Client: What surface does the antibody cover on this target, an HTH gntR-type domain-containing protein from Desulfobacterales?

Target: MELSLPKTLSDQISEYIVDKIVRMELEPGERILEQRIADELGVSRAPVREALRNVARTGLVEMVPRCGAHVRRITQKSIEGLCDVFILLFGHVVRR

Starting antibody: VH: QVQLVQSGAEVKKPGASVKVSCKASGYTSTVNRDHWVRQAPGQGLEWMGYINTYSGKTEYNQKFKDRVTMTRDTSTSTVYMELSSLRSEDTAVYYCARNDLLRPKEDYWGQGTLVTVSS VL: DVVMTQSPLSLPVTLGQPASISCRSSQSLQYKKRVNYLHWFQQRPGQSPRRLIYKAPYRDSGVPDRFSGSGSGTDFTLKISRVEAEDVGVYYCSQDYQPPYTFGGGTKVEIK

The two are predicted to dock like this:
Amino acid sequence: MELSLPKTLSDQISEYIVDKIVRMELEPGERILEQRIADELGVSRAPVREALRNVARTGLVEMVPRCGAHVRRITQKSIEGLCDVFILLFGHVVRR
Amino acid sequence: QVQLVQSGAEVKKPGASVKVSCKASGYTSTVNRDHWVRQAPGQGLEWMGYINTYSGKTEYNQKFKDRVTMTRDTSTSTVYMELSSLRSEDTAVYYCARNDLLRPKEDYWGQGTLVTVSS
Amino acid sequence: DVVMTQSPLSLPVTLGQPASISCRSSQSLQYKKRVNYLHWFQQRPGQSPRRLIYKAPYRDSGVPDRFSGSGSGTDFTLKISRVEAEDVGVYYCSQDYQPPYTFGGGTKVEIK
Repeated sequence: MELSLPKTLSDQISEYIVDKIVRMELEPGERILEQRIADELGVSRAPVREALRNVARTGLVEMVPRCGAHVRRITQKSIEGLCDVFILLFGHVVRR
Repeated sequence: QVQLVQSGAEVKKPGASVKVSCKASGYTSTVNRDHWVRQAPGQGLEWMGYINTYSGKTEYNQKFKDRVTMTRDTSTSTVYMELSSLRSEDTAVYYCARNDLLRPKEDYWGQGTLVTVSS
Repeated sequence: DVVMTQSPLSLPVTLGQPASISCRSSQSLQYKKRVNYLHWFQQRPGQSPRRLIYKAPYRDSGVPDRFSGSGSGTDFTLKISRVEAEDVGVYYCSQDYQPPYTFGGGTKVEIK
């Protein structure tokens, strides 16, 4: 039996955004538009904004005053080591 | 395992309505697009529309104009597609298909529901 | 409406050999030069469709790596590197770039 708290919506959106960055659907330096993500998912902007703050704490996104969230340029350049470790950390803990 | 289980086959007369259910079981996120796709006998696939299970927002194929309605019941993890003013060309297998919007690698299909419209 | 044209309509293949299916859309499915809203589905005889590939090159969970997608804009290809018996069925491309979402006419893959 697995006993765990459900992931919040913002946690799930964080994982979604990280996946887009890893797949280069969001490129280094690209502005991440909160409203576009909210529209894609059919959710409000608030959990998207919280998710972006969470992703920023990982170093994959930077919050730029008045310019919003951007994919940090070093993500592409610090490539295989970070992506491999990040994928392993996010992909290895899933039960059935 | 995530499974989509649809209601059973139906036989209808022209002019009637049909309402097909699609119940999700197993773990899944709450943010999905649940599509309805039909397949006439021996033919290809035709998209009818989707409903977002989180917001309830719908997008319908204009071909079905005011004949199609999609709804969801979040408490039972069930979505519904109702098609009214049935015609013989509406005879088809109707599929529900779930795109997990937060997990793009996850796509699930129901077993299909045969709807036969005959006089 | 975006028209999706597949070729060939019928594709007899020898086990262990490659297969290639073409899909052409009547307008570009590419968003901002990097995302293509083109997907590939497999329908085995008597079964529901199953998505294999999404957004042009990405494989769905549990899809064998012998399946690959490529292309952009209006021209897309699904390849099976070595056809196996369970690959028999009808393959469809689809677009969700704009409503109404549309499918290609299908390609029937069968063992000769």

Consultant: It covers helices and adjoining loops. The heavy chain (HC) lies against a largely hydrophobic patch around target Leu9, Ile13, Tyr16, Leu41 and Val43. The light chain (LC) faces charged target residues, including Arg23, Glu25, Glu30 and Arg36. Numbering is sequential along each chain. The structures and outcomes here are all computed predictions about the interface, not measurements.

Client: What does HC Val31→Phe/Tyr54→Phe/Leu102→Tyr do?

Consultant: It is predicted to bind much worse. Originally, Val31 rests against target Leu41 and Val43, Tyr54 against Leu9 and Val43, and Leu102 against Gln12, Ile13, Tyr16 and Leu41. The added rings may crowd this patch, but no reliable pose emerges to show it.

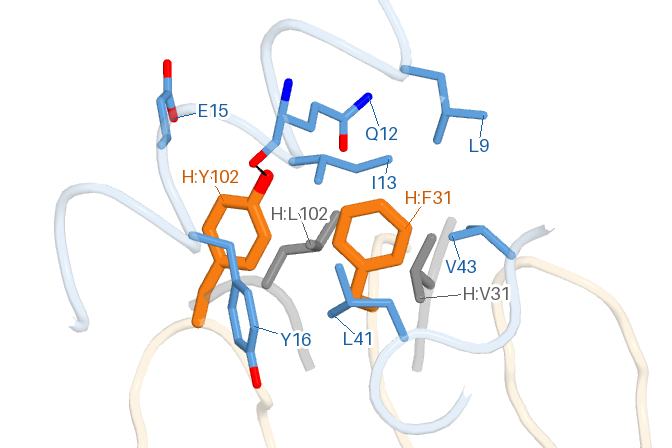
HC Leu102→Tyr/Val31→Phe near target Ile13, Tyr16, Leu41 and Val43, with old side chains gray, new ones orange and target residues blue. Throughout, dashed lines are the polar contacts of just the one model drawn; the text counts only contacts that most of the models share.

Client: And HC Lys105→Met with LC Tyr31→Trp/Tyr58→Asp?

Consultant: That design ranks worse. Asp58 gains a salt bridge to target Arg23, which Met105 only grazes. However, Trp31 gives up the tyrosine's hydrogen bond and packing with target Arg36, a loss that may outweigh the new charge pair.

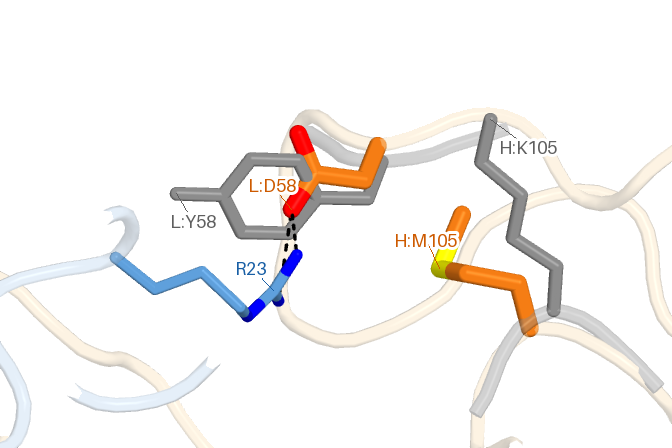
LC Tyr58→Asp and HC Lys105→Met beside target Arg23, with the old binder overlaid on the new pose.

Client: How about HC Val31→Pro/Tyr54→His/Leu101→Ile?

Consultant: It underperforms badly in silico. All three original residues pack on the hydrophobic patch, Leu101 against target Leu41. Proline restricts the backbone and histidine is more polar, but without a dependable pose the cause stays open.

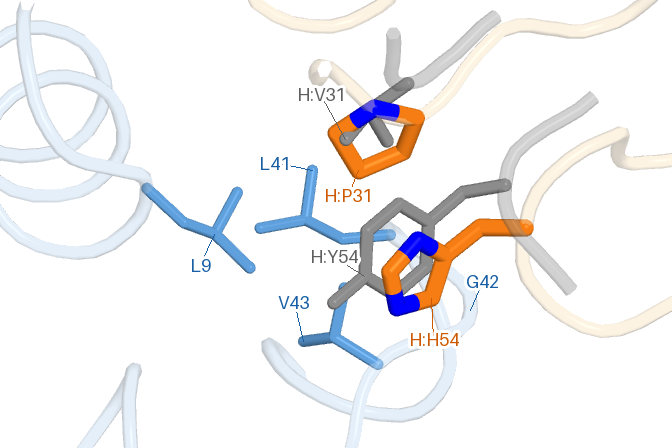
HC Val31→Pro/Tyr54→His near target Leu9, Leu41, Gly42 and Val43.

Client: What about HC Tyr54→Ile with LC Tyr31→Val/Arg34→Lys?

Consultant: These substitutions are predicted to weaken binding. Ile54 touches target Gly42 and Val43 but misses Leu9, and LC Val31 loses target Arg36. Arg34 had a hydrogen bond to the target Glu25 backbone, packing on Glu27 and a salt bridge to Glu30; Lys34 merely brushes Met24. LC Lys32 picks up the backbone bond, apparently too little compensation.

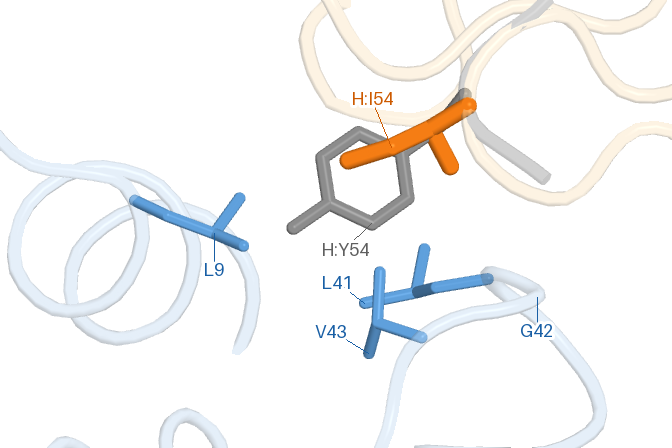
HC Tyr54→Ile near target Leu9, Leu41, Gly42 and Val43.

Client: And HC Leu101→Ile with LC Arg34→Lys/Tyr58→Glu?

Consultant: This ranks far worse. Leu101's packing on target Leu41 and Arg34's polar contacts are both at stake, while Tyr58 only skims target Arg23 and Glu25. The variant has no trustworthy pose, so contacts cannot explain the drop.

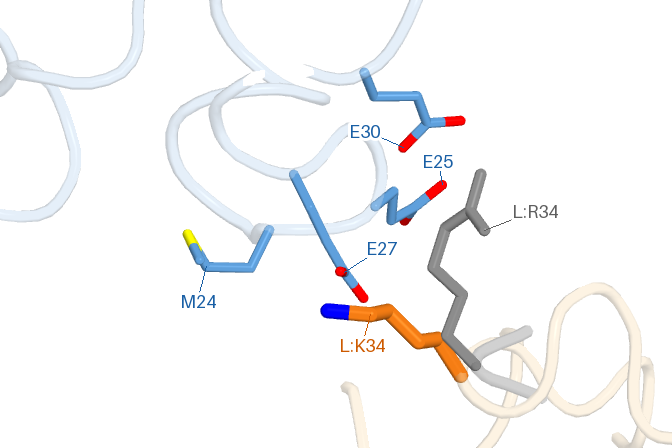
LC Arg34→Lys near target Met24, Glu25, Glu27 and Glu30, with the variant overlaid on the earlier pose.

Client: What happens with HC Tyr54→Phe/Leu101→Phe and LC Tyr58→Arg?

Consultant: Predicted binding is much worse. Phe54 keeps the tyrosine's partners, and Phe101 adds target Tyr16. Arg58 bonds to the target Arg23 backbone and pairs with Glu25, but sits near Arg23's positive charge. Meanwhile, HC Leu102 loses target Ile13 and Leu41, and HC Val31 loses Val43. The new contacts seem a poor trade for that hydrophobic packing.

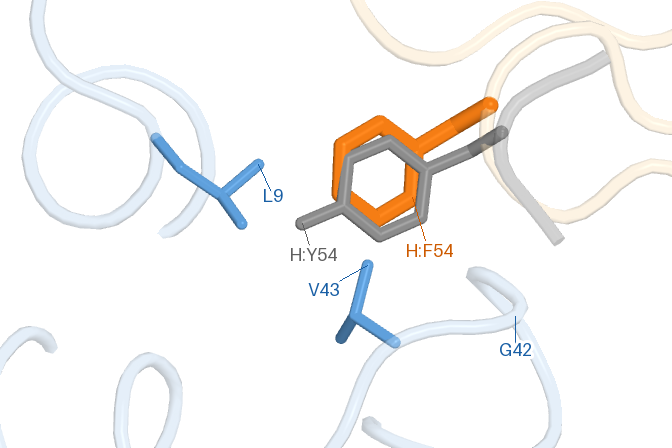
HC Tyr54→Phe beside target Leu9, Gly42 and Val43.

Client: How does HC Arg33→Trp/Leu102→Met with LC Tyr54→Lys fare?

Consultant: It underperforms in silico, and the pose shifts. Trp33 reaches target Leu41, but HC Val31 and Leu101 lose it, so the large ring may displace them. Met102 keeps target Gln12 while trading Ile13, Tyr16 and Leu41 for charged Lys7 and Glu15. LC Lys54 also drops the tyrosine's hydrogen bond to target Arg23.

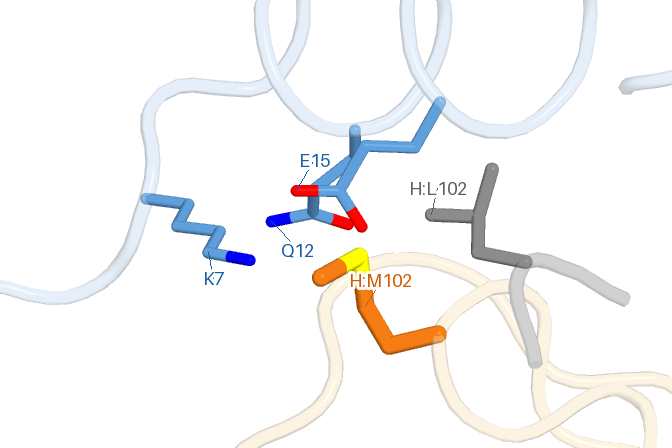
HC Leu102→Met near target Lys7, Gln12 and Glu15, with the old binder overlaid on the new pose.

Client: What of HC Tyr27→Gln/Tyr54→Asn/Leu101→Tyr?

Consultant: The design ranks far worse and yields no credible pose. Tyr27 has no stable target contact to lose. Small, polar Asn54 may cover target Leu9 and Val43 poorly, and Tyr101 may fit awkwardly against Leu41, but both are inferences.

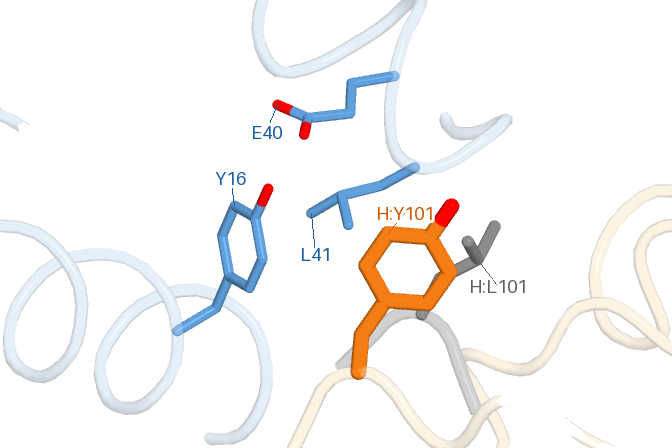
HC Leu101→Tyr near target Tyr16, Glu40 and Leu41.

Client: And HC Leu101→Ser/Leu102→Arg/Lys105→Arg?

Consultant: They are predicted to weaken binding greatly. Both leucines on the hydrophobic patch become polar or charged, plausibly a poor match for target Ile13 and Leu41. Lys105 has no lasting contact to begin with, and the variant's pose is too uncertain to read.

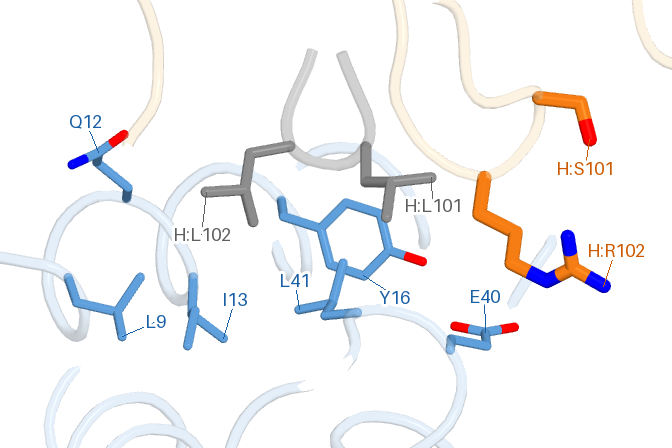
HC Leu102→Arg/Leu101→Ser near target Ile13, Tyr16 and Leu41, with the variant overlaid on the earlier pose.

Client: What about HC Ser29→Ala with LC Arg34→Lys/Tyr58→Gly?

Consultant: It is predicted to bind worse. Lys34 forms a salt bridge with target Glu27 but loses arginine's links to Glu30 and the Glu25 backbone. Ala29 gives up a faint contact with target Gln12, and Gly58 those with Arg23 and Glu25. Keeping a positive charge at LC position 34 does not appear sufficient.

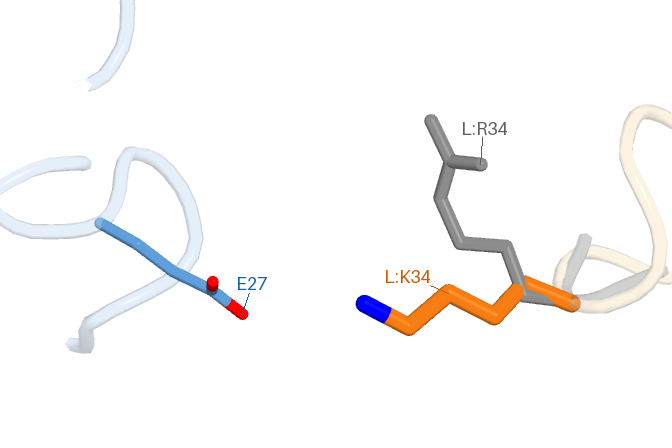
LC Arg34→Lys beside target Glu27, with the old binder overlaid on the new pose.

Client: How does HC Tyr27→Asn/Leu101→Tyr/Pro104→Lys compare?

Consultant: It underperforms by a wide margin in silico. Tyr101 packs on target Glu40 as well as Leu41, while Asn27 and Lys104 find no steady partner. The pose moves, and packing is lost between HC Val31 and target Val43, HC Leu102 and Ile13, and LC Tyr31 and Arg36. The bulkier ring or the missing proline could reshape the loop.

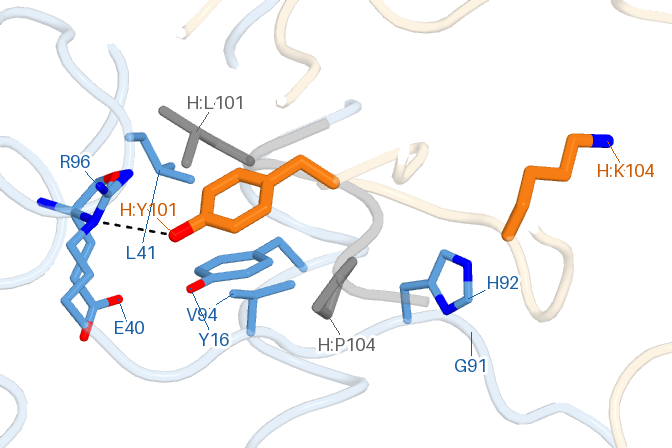
HC Leu101→Tyr/Pro104→Lys with target Tyr16, Glu40 and Leu41.

Client: And HC Asn52→Gln/Leu101→His/Leu102→Val?

Consultant: That ranks much worse, with a shifted pose. The longer Gln52 moves its hydrogen bond from the target Leu41 backbone to that of Glu40. His101 touches target Tyr16 and Leu41, but Val102 retains only Gln12, probably being too short to cover the patch.

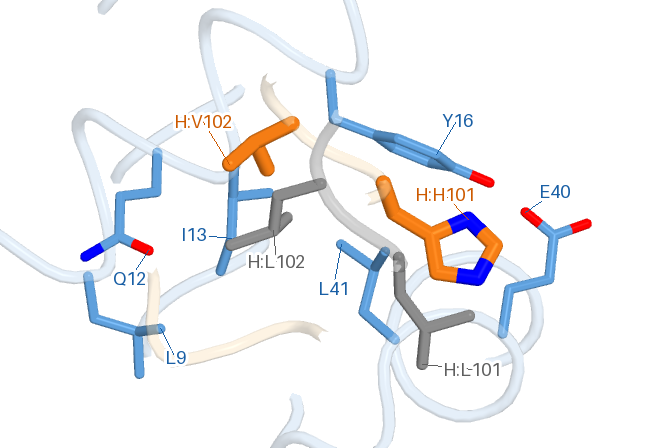
HC Leu102→Val/Leu101→His near target Gln12, Ile13, Tyr16 and Leu41.

Client: What does HC Arg33→Lys with LC Lys33→Pro/Arg34→Asn do?

Consultant: It is predicted to bind better, and becomes the best design so far. Asn34 gives up arginine's contacts and hydrogen-bonds to the target Met24 backbone, while LC Lys32 bonds to the Glu25 backbone. Pro33 grazes target Glu27 and may stiffen the loop. HC Lys33 loses only a faint touch on target Glu40. The salt bridge from position 34 thus looks dispensable, though no substitution can be credited alone.

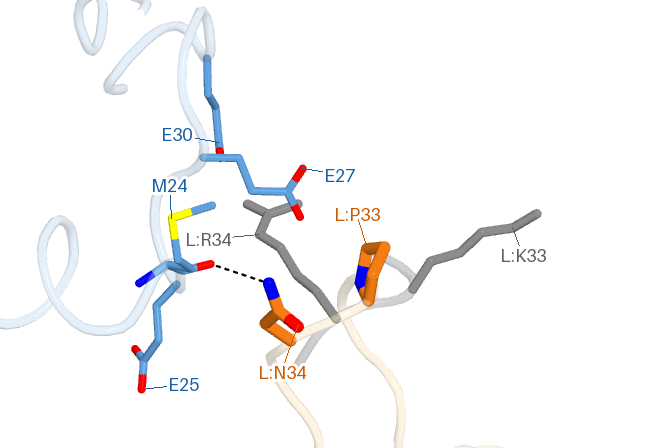
LC Arg34→Asn/Lys33→Pro near target Met24, Glu25, Glu27 and Glu30.

Client: On that design, what about HC Val31→Ile/Pro104→Ala with LC Tyr37→Phe?

Consultant: It ranks worse, so these substitutions are dropped. Ile31 keeps target Leu41 but swaps Val43 for Leu9, which HC Tyr54 then loses. Ala104 sheds light contacts with target Tyr16 and Asp19. Phe37 lacks the hydroxyl that can explain the tyrosine's hydrogen bond to target Arg36, and that contact disappears.

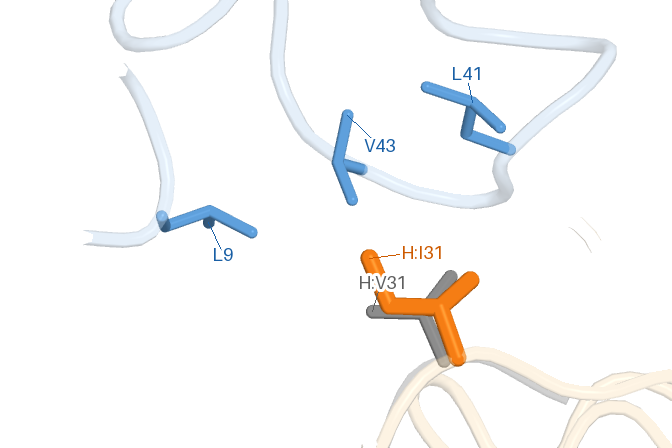
HC Val31→Ile near target Leu9, Leu41 and Val43.

Client: And HC Ser29→Thr/Asn52→His/Ser55→Asn?

Consultant: It outperforms the best design so far in silico and is kept. His52 preserves the hydrogen bond to the target Leu41 backbone and adds packing on Gly42. Asn55 turns a slight touch into a hydrogen bond with the Gly42 backbone, which glycine leaves accessible. Thr29 brushes target Gln12, and packing on Tyr16 passes from HC Leu102 to Pro104. The closer hold on Gly42 plausibly helps, though the substitutions are not separated.

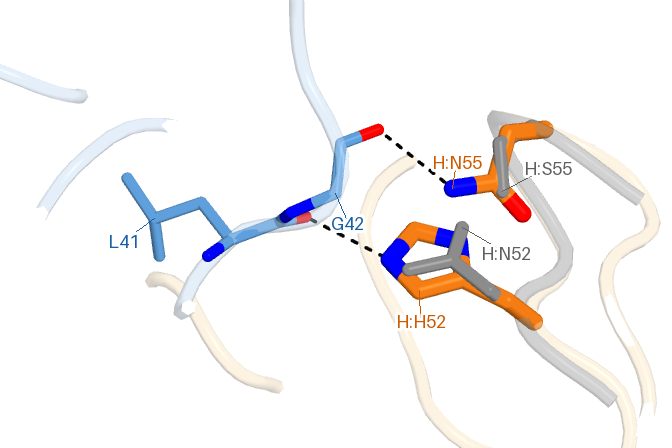
HC Asn52→His/Ser55→Asn beside target Leu41 and Gly42.

Client: Which design is best overall?

Consultant: That one, which ranks far better than the start and has a confidently predicted interface. It carries HC Ser29→Thr/Arg33→Lys/Asn52→His/Ser55→Asn and LC Lys33→Pro/Arg34→Asn.

Final antibody: VH: QVQLVQSGAEVKKPGASVKVSCKASGYTTTVNKDHWVRQAPGQGLEWMGYIHTYNGKTEYNQKFKDRVTMTRDTSTSTVYMELSSLRSEDTAVYYCARNDLLRPKEDYWGQGTLVTVSS VL: DVVMTQSPLSLPVTLGQPASISCRSSQSLQYKPNVNYLHWFQQRPGQSPRRLIYKAPYRDSGVPDRFSGSGSGTDFTLKISRVEAEDVGVYYCSQDYQPPYTFGGGTKVEIK

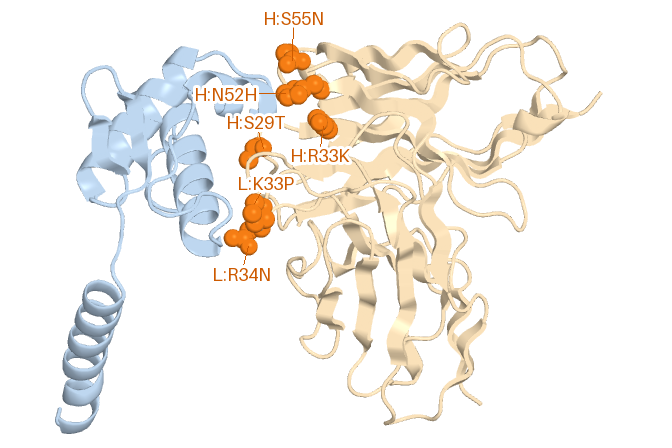
The whole final complex, with the target pale blue, the binder pale orange and side chains that differ from the start as orange spheres.

Client: So what does this target want from a binder?

Consultant: The predictions favor keeping HC Val31, Tyr54, Leu101 and Leu102 as a hydrophobic core over target Leu9, Ile13, Leu41 and Val43, with HC Pro104 against Tyr16. Around it, they favor side chains that hydrogen-bond to the target's backbone: HC His52 to Leu41, HC Asn55 to Gly42, LC Asn34 to Met24, LC Lys32 to Glu25 and LC Tyr58 to Arg23. LC Tyr31 holds target Arg36, while LC Lys32 and Lys55 supply positive charges for target Glu30 and Glu25.

They disfavor resizing the core residues or making them polar, removing the tyrosines that meet target Arg36, and placing lysine at LC position 34. Because every design combines substitutions, these are patterns rather than verdicts on single residues. Above all, the predictions disfavor gaining a peripheral contact at the cost of core packing.